The target is a putative quinol monooxygenase from Streptomyces hygroscopicus.

Target sequence: MSHTYLQIIVDYQIESGAEQTVLEALAHLAADSRQEPGNLSYEFFRDVEDPLHVVVLERYTDDEAFAAHRASPHFATIATEQIIPHLTERVVRTFSSR

Starting nanobody, numbered sequentially along the chain: EVQLVESGGGLVQAGGSLRLSCAASGFTIANQEGYWYRQAPGKEREWVAAIDGDGDLEYADSVKGRFTISRDNSKNTVYLQMNSLKPEDTAVYYCNVDRRVSIYGYKNYWGQGTQVTVSS

Predicted structure:
Amino acid sequence: MSHTYLQIIVDYQIESGAEQTVLEALAHLAADSRQEPGNLSYEFFRDVEDPLHVVVLERYTDDEAFAAHRASPHFATIATEQIIPHLTERVVRTFSSR
Amino acid sequence: EVQLVESGGGLVQAGGSLRLSCAASGFTIANQEGYWYRQAPGKEREWVAAIDGDGDLEYADSVKGRFTISRDNSKNTVYLQMNSLKPEDTAVYYCNVDRRVSIYGYKNYWGQGTQVTVSS
């Protein structure tokens, strides 16, 4: 069955020395995000050529689902409080599957 | 060129007040998500306060009731009003804006920081 979804691609550049902290927080954020009704997938990957670079691939049913993710308590407590302070750069790109 | 410039830091006695400013240039601050973080010597950078695009406010437990984040769209500036300051509030304070760069993207920007020192 074909369906429309929102693809999110997030690039993190991690401050040197914070790799473990960010990756552990990201594992918790991924687990919580996967429980959201509108989340279809949440995966993250470390760049083999730059171990301070992480790519996060997230899929949501629509724009409203992604807005709910950004407004969630786990986004606030994990992304805002535990991840972002350790990043030198964070870029979020959104793409519609259609 | 996008820039965030913090100001308003300085030396203050415990119990005193300071207002920090984060002036944005290269984009408009209206409807963007604004944050304050701080880093004390020998400590990790920690979140302090947030204001979202709708104007909803959030605070870390350690500053709740003492600090107020706000946004003045006419001055393109995010503020942090810090009251009842304690020596534990001594840190470099950083502004961060999660800017919507297109209908399809966001990017976080950091300022350079402003030093706040609270003496007993």

All structures and effects on binding here are computed, not measured, and may be mistaken.

Step 1 tries K107H in CDR3, where the binder's Lys107 lies against the target's Glu89 and Val91 and forms a salt bridge with Glu89. Predicted affinity falls sharply, and the starting sequence remains the working design. The variant cannot be placed reliably on the target. Histidine is shorter and mostly uncharged, so it may be a poor substitute for lysine's flexible, positive side chain.

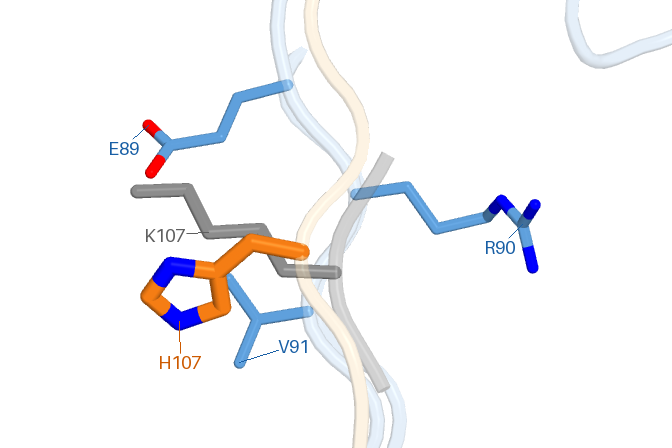
K107H beside the target's Glu89, Arg90 and Val91, with the old side chain gray, the new one orange and target residues blue. The close-ups each come from a single predicted structure, whose polar contacts are dashed; the text counts only contacts that most of the models share.

Step 2, Y104F, removes the hydroxyl from a CDR3 tyrosine that hydrogen-bonds to the target's Thr94 through its backbone. The edit is predicted to be tolerated, but brings no gain and is not kept. Phenylalanine preserves those bonds and rests against Thr94, suggesting that the hydroxyl contributes little.

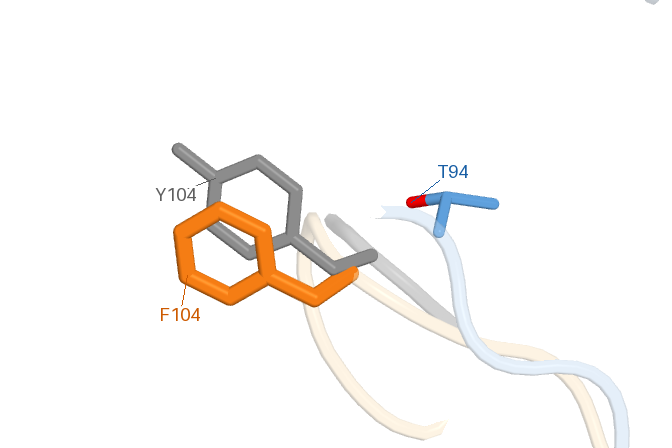
Y104F next to the target's Thr94.

Step 3 combines Y35S/Y104R. The binder's Tyr35, in CDR1, sits against Thr80 in a target helix, while Tyr104 makes the backbone bonds to Thr94. The pair scores far below the working design and is dropped. No dependable model of the complex emerges. Losing the ring over Thr80 could be responsible, as could adding a positive charge near an arginine-bearing strand, but the effects cannot be separated.

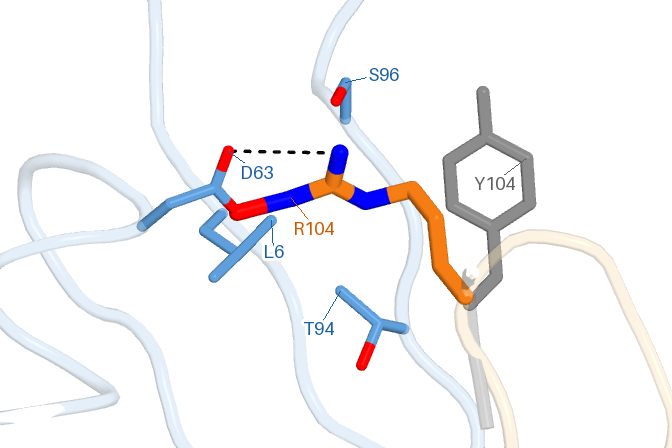
Y104R among the target's Leu6, Asp63, Thr94 and Ser96.

In step 4 the edits are Y104G/Y106K. Besides Tyr104 at the target's Thr94, this replaces the binder's Tyr106, which leans on Arg70 and Val92 and pairs its backbone with that of Val92. The result is a large predicted loss, and neither edit is retained. The binder's position becomes uncertain. Glycine may loosen the loop, and lysine may be repelled by Arg70.

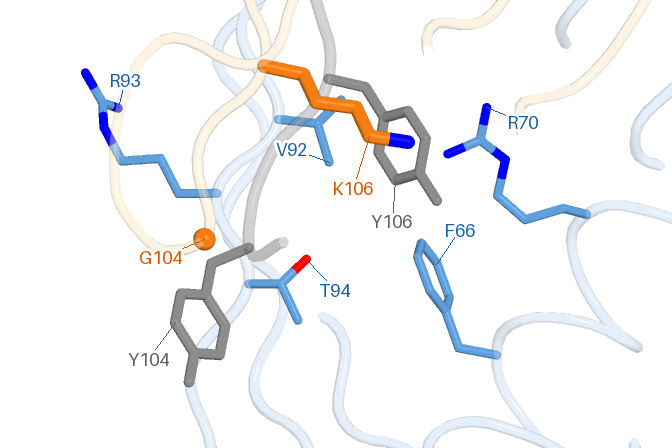
Y104G/Y106K with the target's Phe66, Arg70, Val92, Arg93 and Thr94.

Step 5 makes N108D. The binder's Asn108, in CDR3, lies along the target's Arg90 and hydrogen-bonds to it, including a backbone-to-backbone link. The edit is computed to be strongly unfavorable and is discarded. There is no trustworthy pose to inspect. An acid beside an arginine might look attractive, but the site is also near the target's Ile84, and a short carboxylate may lose its surrounding water there without enough compensation.

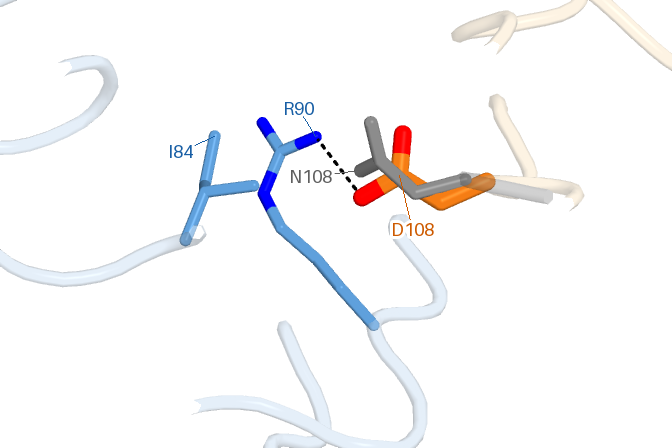
N108D near the target's Ile84 and Arg90.

Step 6, Y106Q, exchanges the ring lying on the target's Arg70 and Val92 for a neutral amide. It scores about level with the working design, which stays unchanged. Gln106 keeps the backbone pairing with Val92 and hydrogen-bonds to Arg70, while the binder's Tyr104 loses a bond to Thr94. The ring appears dispensable, perhaps because the new polar contact offsets the lost packing.

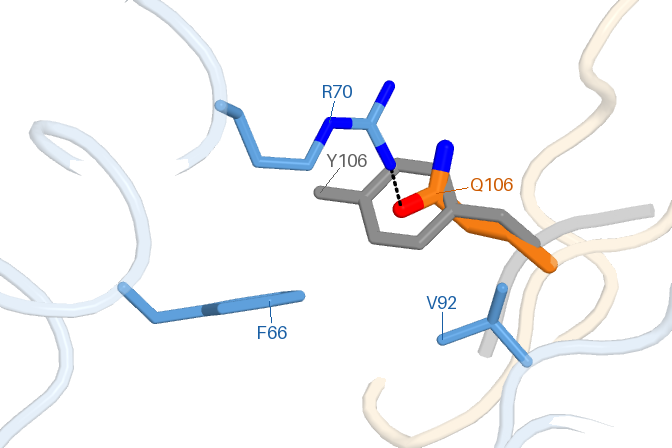
Y106Q facing the target's Phe66, Arg70 and Val92.

Step 7 tests Y106K alone, again replacing the tyrosine that covers the target's Arg70 and Val92. This is predicted to be severely damaging and is rejected. The model settles on no convincing arrangement. Since neutral glutamine is accepted here, a positive charge next to Arg70 is the likely problem. The lysine alone could account for step 4, which therefore says little about glycine at 104.

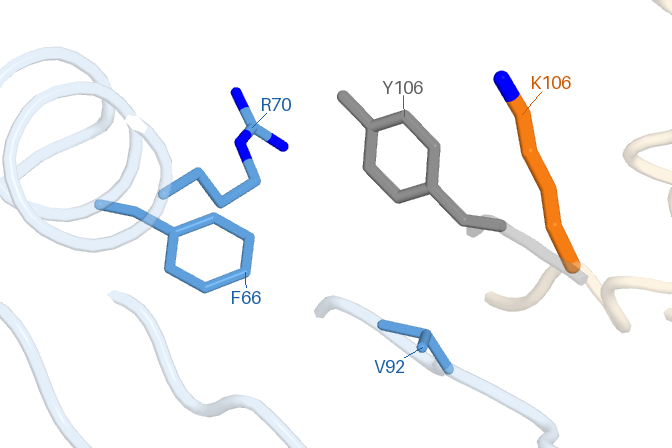
Y106K with the target's Phe66, Arg70 and Val92.

Step 8 pairs N96Q/N108V. The binder's Asn96, at the base of CDR3, only grazes the target's Ile84, and Asn108 bonds to Arg90. Predicted affinity drops steeply, so both asparagines stay. With no reliable structure and both positions changed together, the cause is open. The longer glutamine or the branched valine might fit poorly.

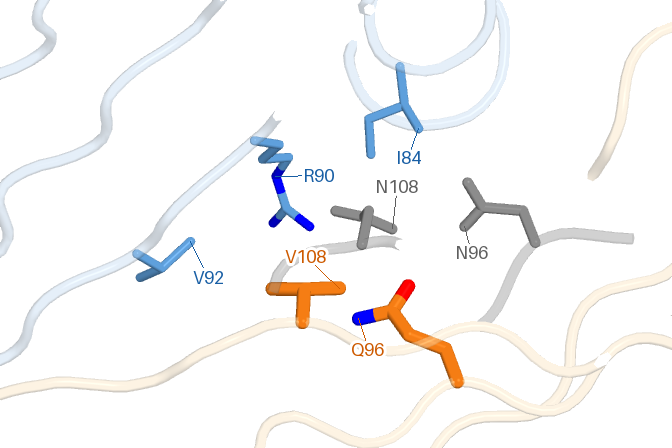
N96Q/N108V near the target's Ile84, Arg90 and Val92.

Step 9 is Y35E, at the CDR1 tyrosine that rests on the target's Thr80. The variant scores far below the working design and is set aside. Its placement on the target is unresolved. Glutamate removes a broad packing surface and brings a charge toward a helix that carries Glu81. A need for the ring would explain both this result and step 3.

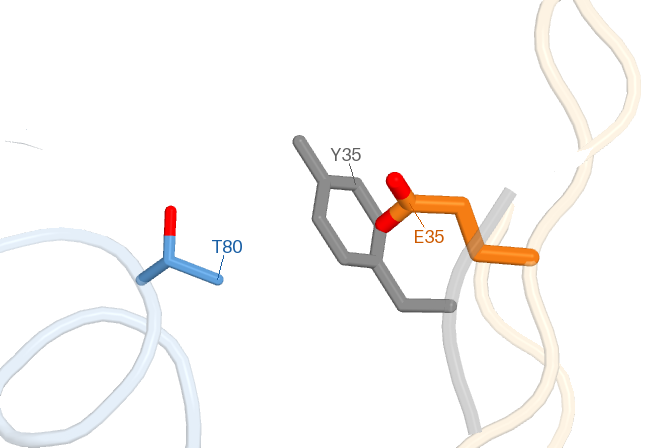
Y35E beside the target's Thr80.

Step 10 introduces G105V in CDR3, where the binder's glycine has only slight contact with the target's Val92, Arg93 and Thr94. Predicted affinity rises sharply, and this becomes the working design. Val105 merely brushes Val91, Val92 and Arg93, so contacts do not explain the gain. The binder's residues 104, 106 and 108 pair with the target's strand, and replacing a flexible glycine between them may favor the extended backbone that this pairing needs.

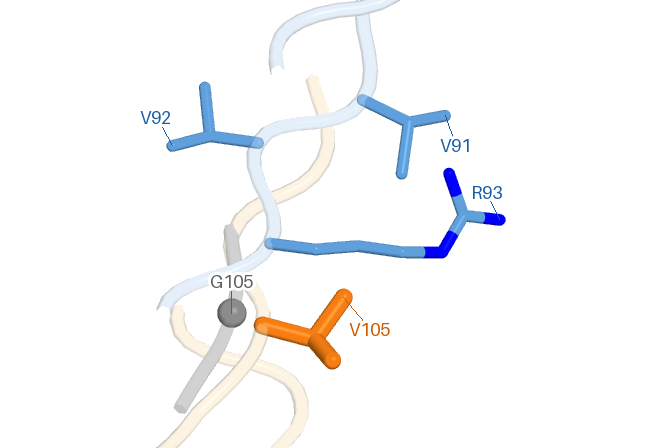
G105V alongside the target's Val91, Val92 and Arg93.

Step 11, N108M, puts a long nonpolar side chain in place of the asparagine bonded to the target's Arg90. The edit is predicted to be advantageous and joins Val105 in the working design. Met108 keeps the backbone bond to Arg90 and settles against Leu87, Glu89 and Arg90. The binder's Tyr37 gains contact with Ile84, while Lys107 loses both its packing and its salt bridge with Glu89, so that bridge seems not to be essential. The site probably rewards a flexible hydrophobic chain with a reach that asparagine, aspartate and valine lack.

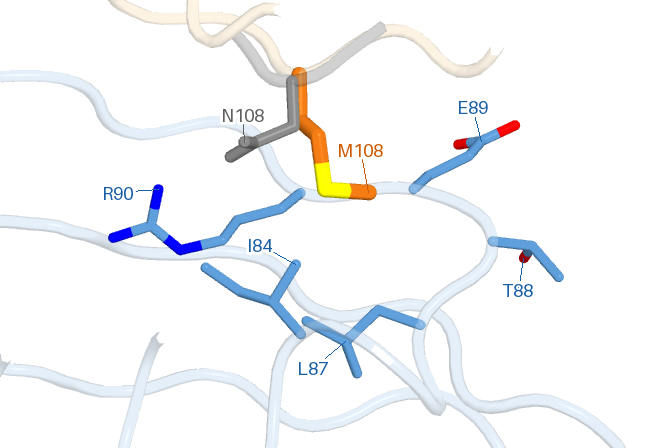
N108M among the target's Ile84, Leu87, Thr88, Glu89 and Arg90.

Step 12 tries Y104E at the residue whose backbone holds the target's Thr94. Predicted affinity is essentially unchanged, and the edit is not adopted. Glutamate makes the same backbone bonds. That an acid serves as well as an aromatic ring suggests this position works mainly through its main chain.

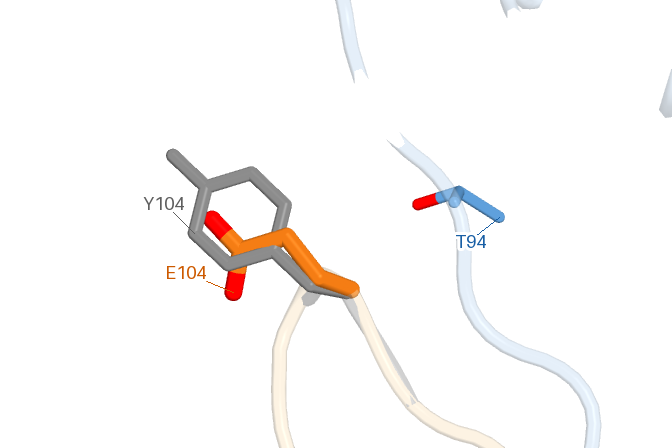
Y104E next to the target's Thr94.

Step 13 shrinks both tyrosines with Y104S/Y106A. In the working design, the binder's Tyr104 bonds to the target's Thr94, and Tyr106 lies on Arg70 and Val92, with a hydrogen bond to Arg70 and a backbone link to Val92. The pair is computed to be favorable, and both edits are carried forward. Only the backbone-to-backbone bonds remain, from Ser104 to Thr94 and from Ala106 to Val92. The lost contacts do not explain a gain, and neither edit can be credited alone, but the strand pairing appears to hold without the rings.

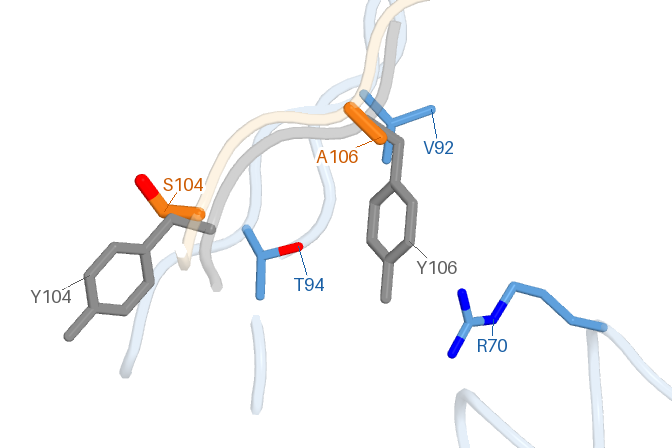
Y104S/Y106A opposite the target's Arg70, Val92 and Thr94.

Step 14, S104T, adds a methyl group to the serine paired with the target's Thr94. The effect is predicted to be neutral, so serine stays. Threonine makes the same backbone bond and nothing new, again pointing to a permissive position.

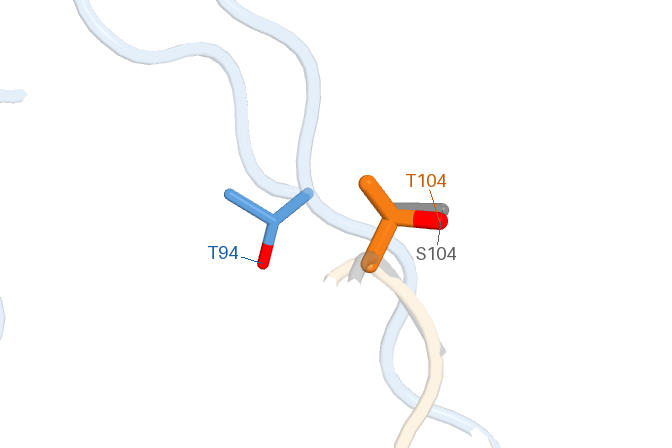
S104T beside the target's Thr94.

Step 15 applies N96Y/D98G in CDR3. The binder's Asn96 is in marginal contact with the target's Ile84, and Asp98 forms a salt bridge with Arg90. The outcome is a large predicted loss, and the pair is rejected. Tyr96 presses on Ile84 and Pro85 and hydrogen-bonds to the backbone of Ile84 and Leu87, while Gly98 makes no lasting contact.

The whole binder also shifts. Its Glu33 takes up a salt bridge with the target's Arg90, Tyr35 moves from Thr80 to Ile84, and Trp47 gains a backbone bond with Glu81. Its Tyr37 loses packing with Ile84, as does Glu44 with His86. The new contacts apparently fail to pay for this displacement, though the bulky tyrosine and the missing aspartate could each be to blame.

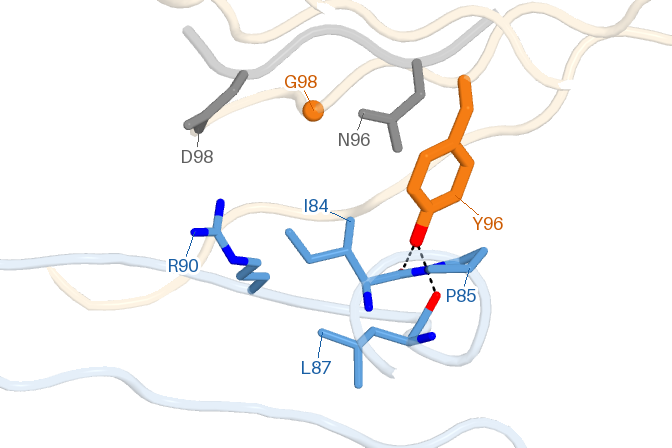
N96Y/D98G with the target's Ile84, Pro85, Leu87 and Arg90.

In step 16, K107W replaces a binder lysine that now rests only on the target's Val91. The variant scores below the working design, and lysine is retained. Tryptophan also rests on Val91, so the contacts offer no explanation. Together with histidine in step 1, it suggests that a flexible, charged chain suits this spot better than a ring.

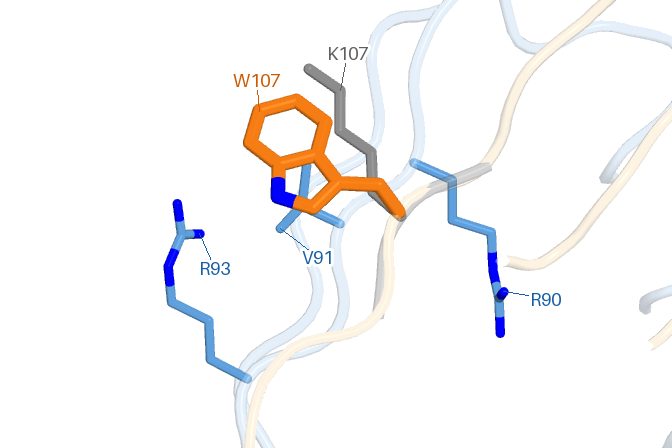
K107W near the target's Arg90, Val91 and Arg93.

Step 17 makes A106W, enlarging a residue whose only contact is its backbone bond to the target's Val92. The edit is predicted to be tolerated, without improvement, and alanine stays. Trp106 keeps that bond and spreads over Phe66, Val92 and Thr94, while the binder's Ser104 gains a bond to Thr94. There is room for a large neutral side chain, but filling it seems to earn little.

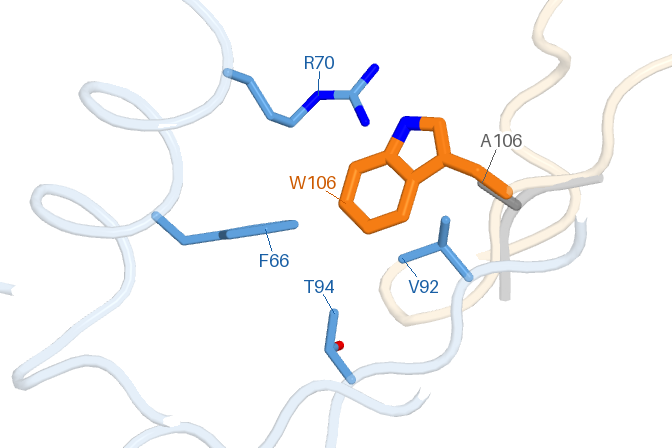
A106W among the target's Phe66, Arg70, Val92 and Thr94.

Step 18, V105L, lengthens the binder side chain that skims the target's Val91, Val92 and Arg93. Predicted affinity holds steady, and the working design keeps valine. Leucine touches the same residues just as lightly. The benefit in step 10 may thus come from replacing glycine more than from valine's particular shape.

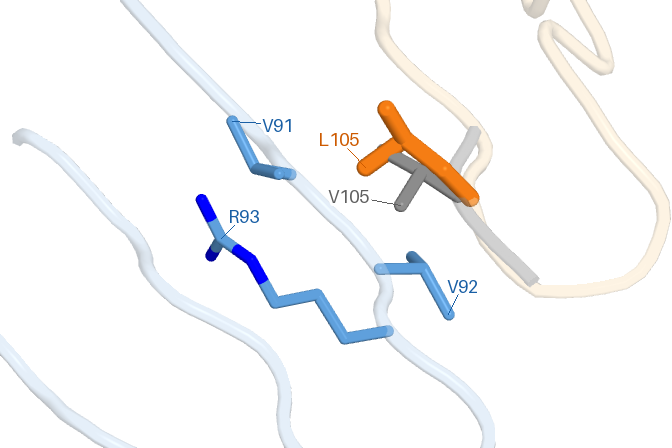
V105L alongside the target's Val91, Val92 and Arg93.

Step 19 is N96A, trimming the binder asparagine at the fringe of the target's Ile84. It is computed to be strongly unfavorable and is not kept. Ala96 has no persistent contact with the target. The binder's Met108 gains Ile84 but loses Leu87 and Glu89, and Trp110 loses contact with Pro85. Asn96 probably helps position these neighbors, a role that would also fit the losses in steps 8 and 15.

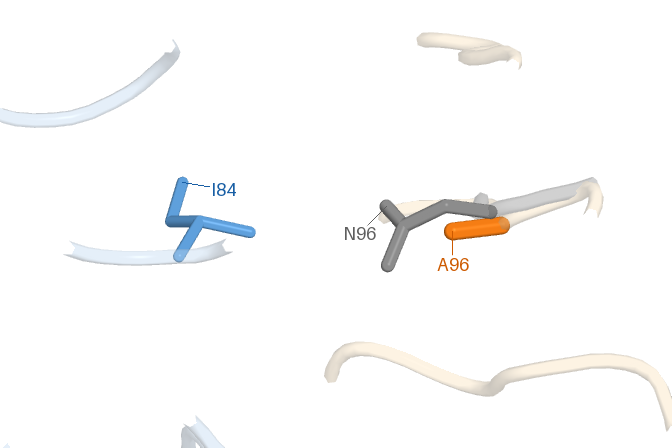
N96A near the target's Ile84.

The best design overall is the one from step 13, carrying Y104S/G105V/Y106A/N108M. It scores far above the starting nanobody, and its interface is modelled with confidence.

Final sequence: EVQLVESGGGLVQAGGSLRLSCAASGFTIANQEGYWYRQAPGKEREWVAAIDGDGDLEYADSVKGRFTISRDNSKNTVYLQMNSLKPEDTAVYYCNVDRRVSISVAKMYWGQGTQVTVSS

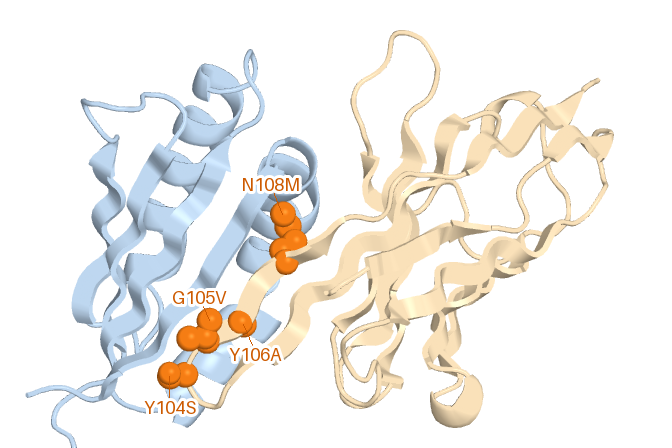
The final complex, with the target pale blue, the binder pale orange and the side chains that differ from the start as orange spheres.

The predictions favor a binder that pairs with the target's strand while covering the neighboring helical surface. Along the strand, the binder's residues 104, 106 and 108 make backbone bonds to the target's Thr94, Val92 and Arg90. Position 104 accepts varied side chains, and 106 accepts small or large neutral ones, with serine and alanine sufficient. Position 105 does best with valine or leucine, 107 with lysine over the target's Val91, and 108 with methionine reaching toward Leu87.

On the helical side, the models favor keeping the binder's Tyr35 on the target's Thr80 and Asn96 beside Ile84. Framework residues also contribute in the model, though none was varied: Tyr37 and Trp110 cover the target's Ile84 and Pro85, Trp47 meets Thr80 and Glu81, Arg45 touches Pro85, and Glu44 bonds to His86. The binder's Asp98 supplies a salt bridge to Arg90 that was never tested alone.

The predictions argue against glycine at binder position 105, lysine at 106, histidine or tryptophan at 107, aspartate at 108, and replacing Tyr35 or Asn96. Extra contacts alone do not reliably raise predicted affinity, and preserving the strand pairing and the packing around the target's Ile84, Pro85 and Leu87 appears to matter more.